The target is a nitroreductase family deazaflavin-dependent oxidoreductase from the Terrabacteria group.

Target sequence: MQVDIQNFADEDFCYLTTIGRRSGKPHTIEIWFAAHGTTLYLLSGGRDKADWVKNMRQQPAVQVKLATHTYTGQARILTAGTEDELARQIVFAKYTPRSTDDLTGWSNDSLAVAIDLHNEVQ

Starting minibinder sequence: MSKEEKREKLREIVKKLFEKLREKYPIIRGSDSLDDFIKLVAELYKGVKEGVLEKVLKSWPLGSKEVMEAVLEEAKKLFENEEVVELIEYYLR

Structure prediction before any mutation:
Amino acid sequence: MQVDIQNFADEDFCYLTTIGRRSGKPHTIEIWFAAHGTTLYLLSGGRDKADWVKNMRQQPAVQVKLATHTYTGQARILTAGTEDELARQIVFAKYTPRSTDDLTGWSNDSLAVAIDLHNEVQ
Amino acid sequence: MSKEEKREKLREIVKKLFEKLREKYPIIRGSDSLDDFIKLVAELYKGVKEGVLEKVLKSWPLGSKEVMEAVLEEAKKLFENEEVVELIEYYLR
């Protein structure tokens, strides 16, 4: 079943739930995202040191809440290439007008992550 | 104090700083979690102690230079408190 998330593209935050790599328990964080089709792109300033990145490397099956709707998804850590460049560009474009900060360094140097959304959780 | 109590006390101390900075700098709210921010504070302490602060700042992009300087300024205040330093050093083990 194909999800439609474009109604949520302008939301400031998603709520990402990953599975703790040591505890096995769900961990939820509030984080910036940009939507492209049914994929969400996120940037991690902590890169590989961030717990949510470490968790999704071990268990890529995640959940994401957009507004009042929760979706299952599959995480992918991005490396160089066209999709990596796109992720950085659309996150930068979305949040630059919403921030007083210069996001250039952060967007260029962070680790980019894609989350392919699958199904809404009832 | 037990191992878990030391971790929780450090978390509560850093949480206050995290919430204060999130109000002023949206990128802190949007980029990473409290647990990741605790790691950053601990890395900053290690950077100051070992004389390698510039390496730490380059390795953890946290927005503009202004944001990074604000985080460091507040973190250095924490490093003046011996009880907090002991908690950070325990965290780093």

All the structures and binding effects described here come from computation rather than experiment.

## Round 1: Pro61Asp

Pro61 sits in a binder loop, resting against the target's Gly45 and Asp109. Changing it to aspartate is expected to reduce affinity sharply, so the starting design remains the reference, the design to beat. Both packing contacts disappear, and the new carboxylate lies near the negative charge of Asp109. Repulsion and the loss of proline's rigid ring probably both contribute.

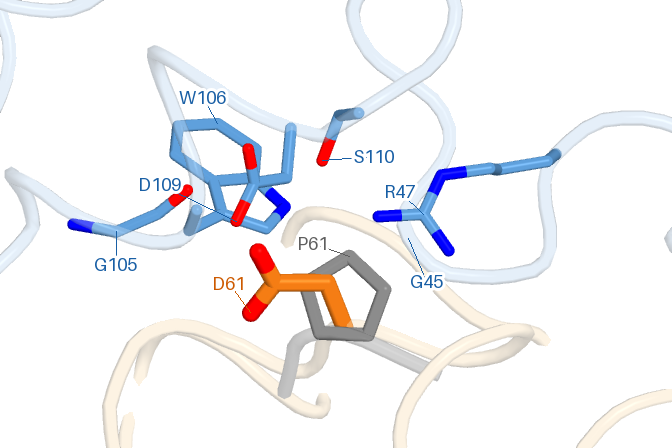
Pro61Asp, with the old side chain in gray, the new one in orange and target residues, including Gly45 and Asp109, in blue. These views use one predicted model apiece and draw its polar contacts as dashes; the text goes by what most predictions agree on, which may be fewer bonds.

## Round 2: Ile27Val

In the binder's second helix, Ile27 meets a hydrophobic patch formed by target Trp32, Leu103 and Trp106. Valine, one carbon smaller, scores above the starting design, and this variant becomes the reference. It touches the same three residues, so the contacts offer no clear explanation, though a smaller branched side chain may settle more comfortably among them.

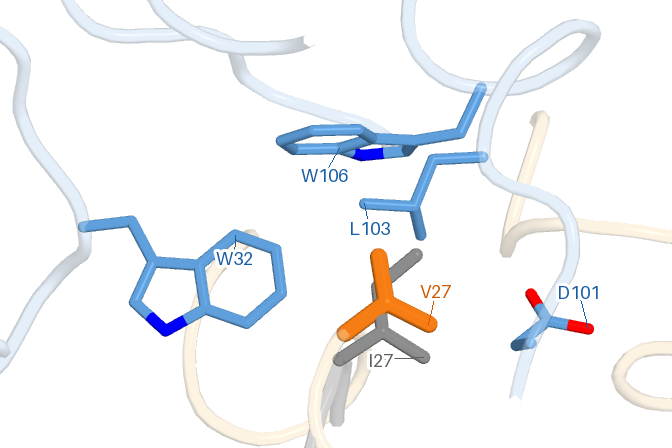
Ile27Val beside target Trp32, Leu103 and Trp106.

## Round 3: Asp32Lys

This change reverses the charge of Asp32, a binder loop residue that hydrogen bonds to target Ser44 and Trp52 and to the backbone of Gly45 and Gly46. Predicted affinity stays about the same, and the reference is kept. Lysine only grazes Gly45, and neighboring binder Ser31 loses its hydrogen bonds too. This polar network may add little overall, perhaps because water bonds to these groups just as well.

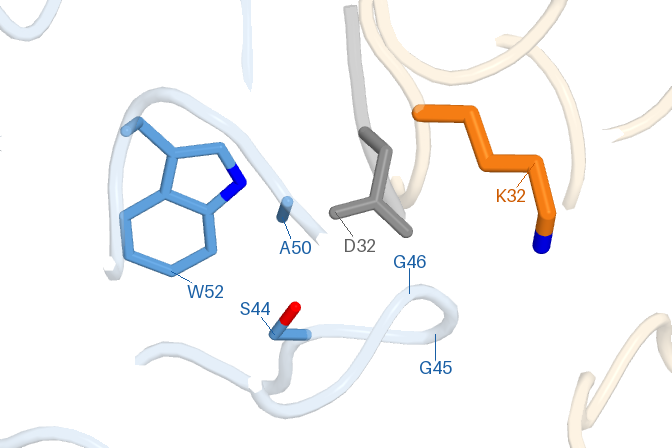
Asp32Lys with target Ser44, Gly45, Gly46 and Trp52.

## Round 4: Pro61Ile

Isoleucine replaces binder Pro61, which in the current reference lies against target Gly45, Arg47 and Asp109. The variant scores far below the reference. Isoleucine does contact target Gly45, Trp106 and Asp109, and even adds a backbone hydrogen bond to Gly45. Since both a charged and a hydrophobic replacement fare badly, proline's value probably lies in how it shapes the loop.

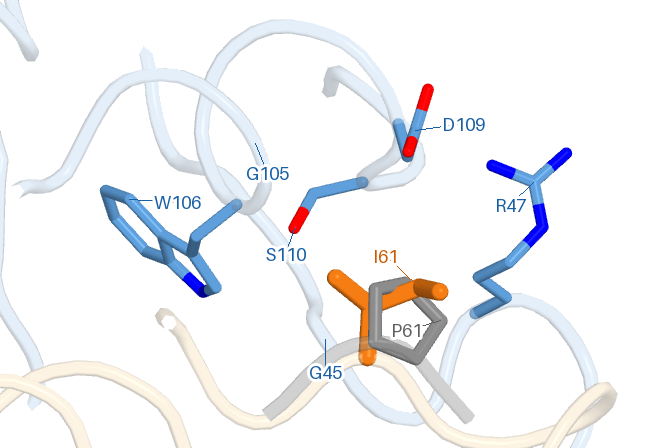
Pro61Ile among target Gly45, Arg47, Trp106 and Asp109.

## Round 5: Ser33Met

The binder's Ser33, a small loop residue touching target Ile29, becomes a long, flexible methionine. This is expected to reduce affinity. Methionine gives up Ile29 and merely brushes target Gly46, while binder Ser31 and Asp32 lose hydrogen bonds to the target. The larger side chain seems to find no pocket and may unsettle its neighbors.

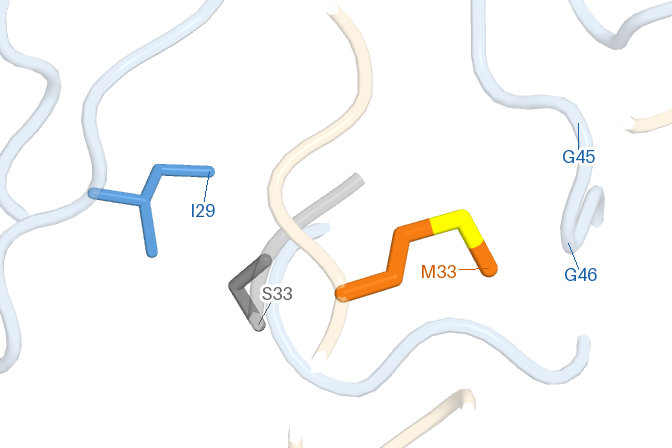
Ser33Met near target Ile29, Gly45 and Gly46.

## Round 6: Ser64Asn

Ser64, in a binder loop, hydrogen bonds to target Asp101 through both its backbone and its side chain. With asparagine here, the design scores below the reference. Both bonds give way to a glancing contact with target Asp102, and binder Val67 also loses touch with Asp101. Asparagine is polar too, but serine's short hydroxyl probably suits the geometry better.

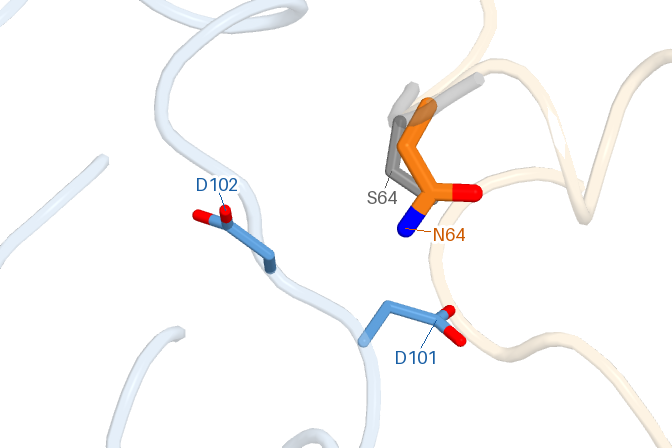
Ser64Asn alongside target Asp101 and Asp102.

## Round 7: Gly63Met

Next door in the same loop, methionine replaces binder Gly63, which makes only faint contact with target Asp101 and Trp106. The change is expected to reduce affinity greatly. Methionine just skims target Asp102 and Trp106, and binder Ser64 loses its backbone hydrogen bond to Asp101. Glycine can adopt backbone angles that other residues resist, which may help position the loop.

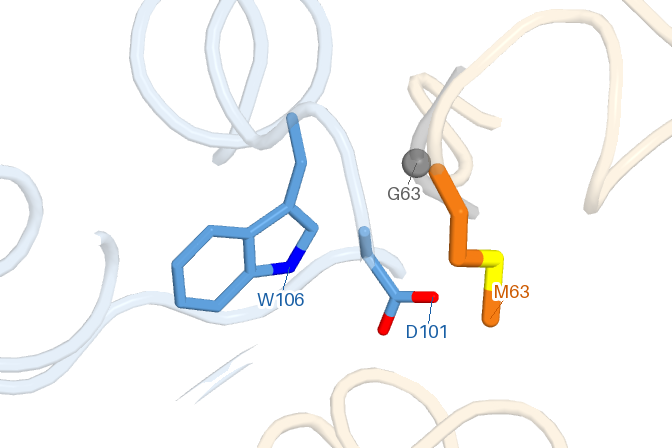
Gly63Met with target Asp101 and Trp106.

## Round 8: Val67Lys

Val67, in the binder's fifth helix, leans on target Asp101. A lysine in its place scores far below the reference. It keeps the packing and adds a salt bridge to Asp101, while binder Asp32 loses some hydrogen bonds, a loss that was tolerated in round 3. The contacts therefore explain little. One possibility is that the salt bridge cannot repay the loss of valine's compact hydrophobic shape.

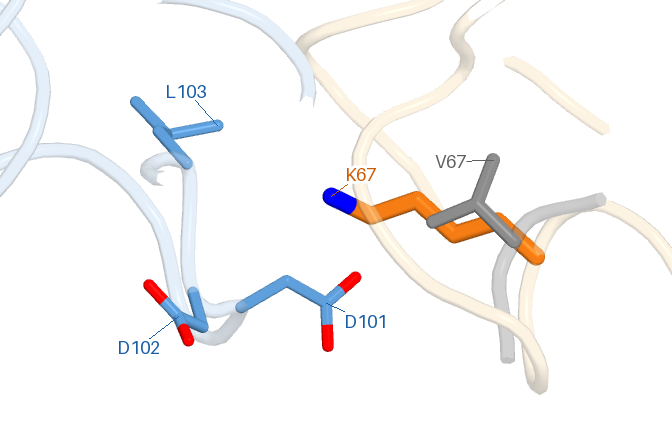
Val67Lys next to target Asp101, Asp102 and Leu103.

## Round 9: Trp60Ile

The binder's loop residue Trp60 lies across target Gly45, Gly46 and Lys49. Swapping it for isoleucine is expected to reduce affinity by a wide margin, and the binder can no longer be placed reliably on the target. Glycines leave their backbone exposed, and a broad, flat ring likely covers that surface much better than a short branched chain.

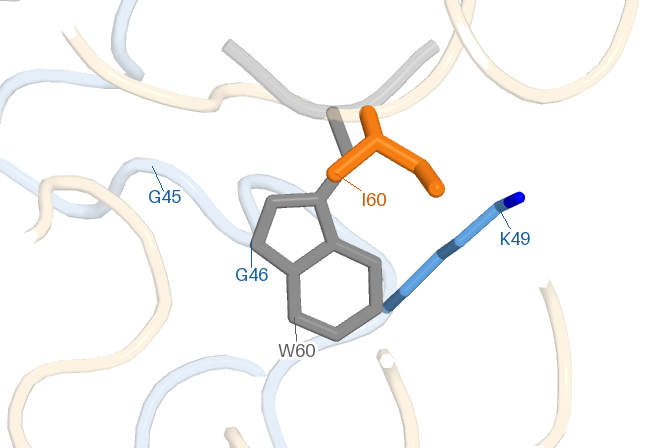
Trp60Ile, laid onto the earlier design's pose, with target Gly45, Gly46 and Lys49.

## Round 10: Lys24Met

In the binder's first helix, Lys24 makes a backbone hydrogen bond to target Thr100. Methionine, similar in length but uncharged, scores below the reference and holds no consistent contact with the target. Because the original bond comes from the backbone, the effect is probably indirect, perhaps a shift in how this helix sits.

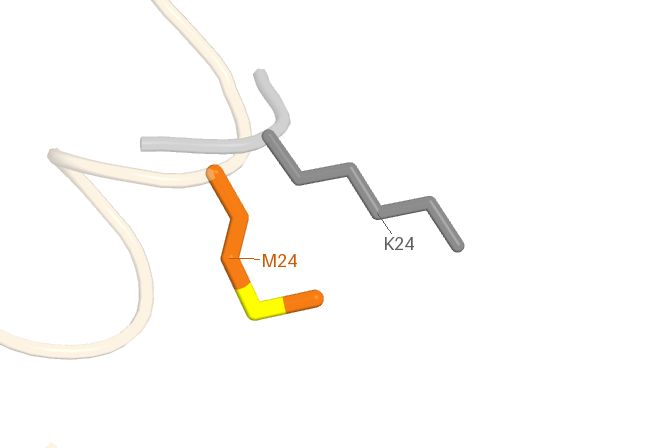
Lys24Met, with no target residue close enough to be drawn.

## Round 11: Arg29Lys

Arg29, in the binder's second helix, rests on target Phe13 and forms a salt bridge with target Glu30. The change to lysine, which is also positive, is expected to reduce affinity. The Phe13 contact survives, but the salt bridge does not. Arginine's longer reach and broad charged tip seem to let it serve both partners at once.

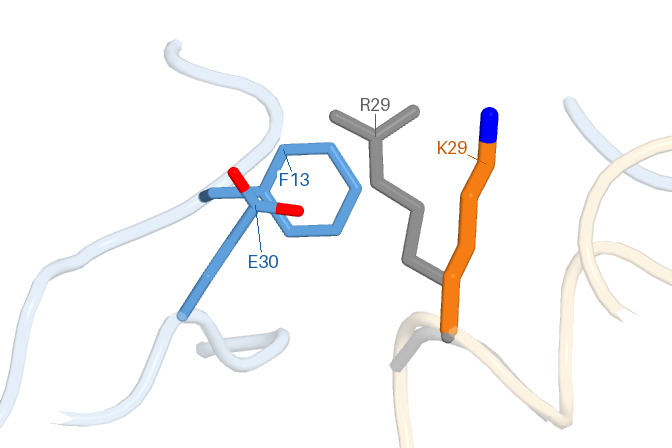
Arg29Lys beside target Phe13 and Glu30.

## Round 12: Val27Trp

Tryptophan takes the place of binder Val27 against the patch of target Trp32, Leu103 and Trp106. The result scores far below the reference, and the way it docks becomes uncertain. Given that valine also scores above isoleucine, the likely reading is that this site has too little room for a large ring.

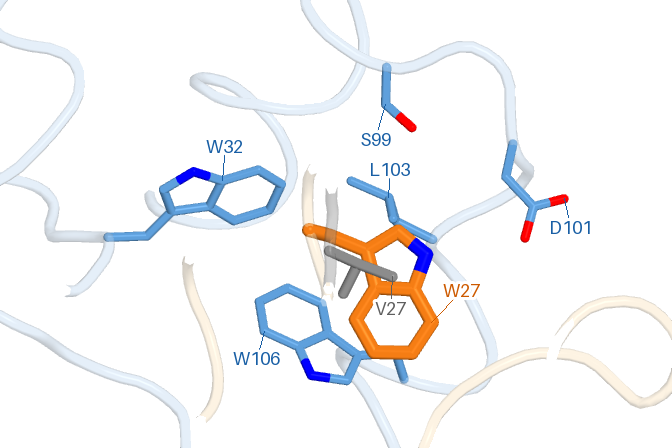
Val27Trp with target Trp32, Leu103 and Trp106.

## Round 13: Ile38Val

Ile38, in the binder's third helix, has no lasting contact with the target. Trimming it to valine is expected to enhance affinity, and the change joins Ile27Val in a new reference. Valine makes no lasting contact either, and binder Glu43 stops touching target Lys49, so the interface does not account for the gain. A subtle adjustment of the binder's own packing is one possibility.

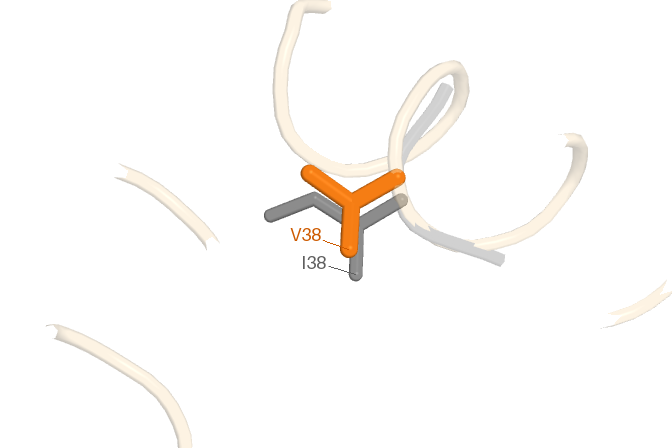
Ile38Val, with no target residue near enough to appear.

## Round 14: Gly30Trp

Gly30, in the binder's second helix, comes close enough to target Trp32 for their backbones to hydrogen bond. Putting tryptophan here is expected to reduce affinity severely, and no dependable model of the complex emerges. Such a close approach between backbones probably leaves no space for a bulky side chain.

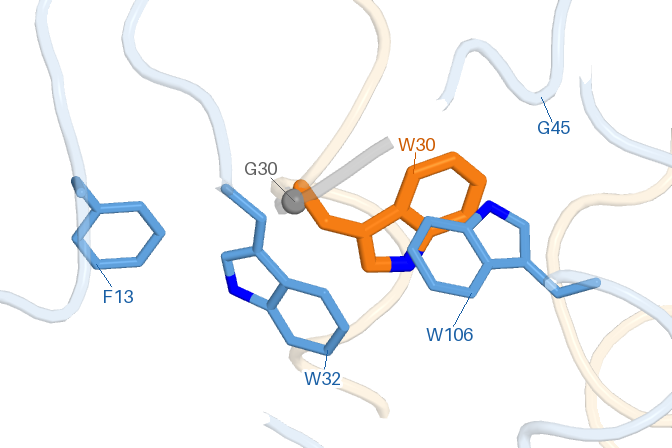
Gly30Trp among target Phe13, Trp32, Gly45 and Trp106.

## Round 15: Val27Ile

With Val38 now in the binder, its Val27 returns to the original isoleucine, at the site facing target Trp32, Leu103 and Trp106. This version scores far below the reference. Isoleucine reaches the same three residues, but binder Pro26 comes off Trp32 and binder Ser64 loses its hydrogen bonds to target Asp101. The extra carbon may nudge the binder out of position, in keeping with the preference for valine in round 2.

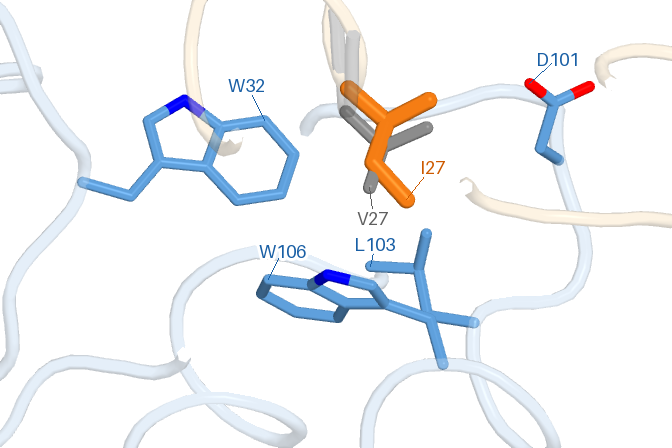
Val27Ile near target Trp32, Asp101, Leu103 and Trp106.

## Round 16: Ser64Pro

Proline replaces binder Ser64, whose backbone and hydroxyl both bond to target Asp101. The change is expected to reduce affinity substantially. Proline rests against target Asp102 instead, and binder Val67 again loses its contact with Asp101. Having neither a backbone NH nor a hydroxyl, proline cannot donate either bond, and their loss is the likely cost here, as with asparagine.

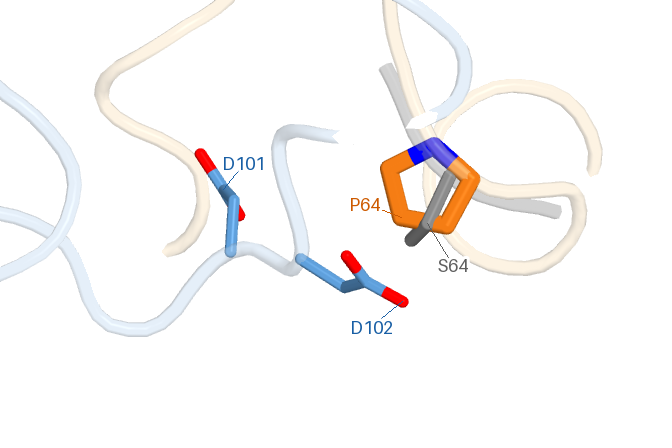
Ser64Pro beside target Asp101 and Asp102.

## Round 17: Asp32Glu

Glutamate keeps the charge of binder Asp32 but lengthens the side chain that bonds to target Ser44, Gly45, Gly46 and Trp52. The variant scores about level with the reference and is not carried forward. Glutamate only brushes target Glu30, Gly45 and Gly46, while binder Arg22 gains a salt bridge to Glu30 that may partly compensate. As with lysine, the original hydrogen bonds appear dispensable.

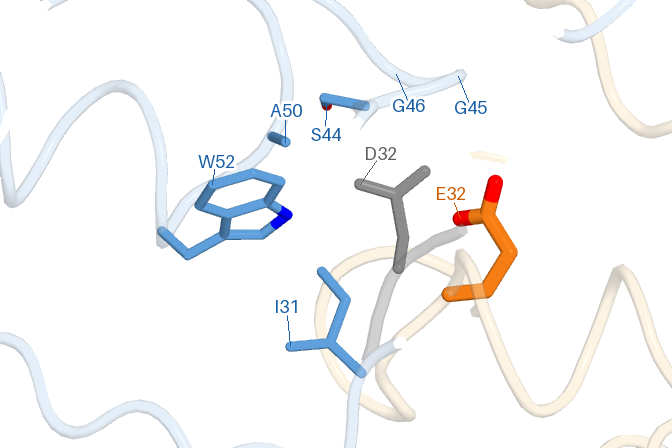
Asp32Glu with target Ser44, Gly45, Gly46 and Trp52.

## What this target wants

The best design carries Ile27Val and Ile38Val. It scores far above the starting design, and its interface is predicted with confidence.

Final sequence: MSKEEKREKLREIVKKLFEKLREKYPVIRGSDSLDDFVKLVAELYKGVKEGVLEKVLKSWPLGSKEVMEAVLEEAKKLFENEEVVELIEYYLR

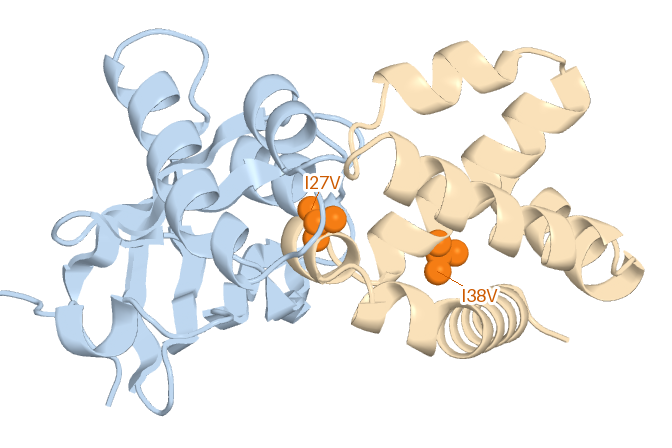
The final complex, with the target in pale blue, the binder in pale orange and the changed side chains, Val27 and Val38, as orange spheres.

The predictions favor a close fit along the binder's second helix. That means a small valine at position 27 against target Trp32, Leu103 and Trp106, glycine at 30 where the backbones meet, and arginine at 29 to span target Phe13 and Glu30. Further along the binder, serine is preferred to methionine at 33, and valine to isoleucine at 38, although that position makes no steady contact. Lysine is likewise preferred to methionine at binder position 24.

The binder's stretch from 60 to 67 appears to be the other anchor. Here the predictions favor the flat ring of Trp60 over target Gly45 and Gly46, with binder Pro61 and Gly63 probably shaping the loop. Binder Ser64 supplies hydrogen bonds to target Asp101, and binder Val67 rests against the same residue.

The changes to avoid are those that add bulk at the binder's small residues, remove its loop proline or place an acid beside target Asp109. Individual polar contacts are an uneven guide to predicted affinity: binder Asp32 can lose its hydrogen bonds at little cost, while lysine at binder position 67 gains a salt bridge and still scores far below valine.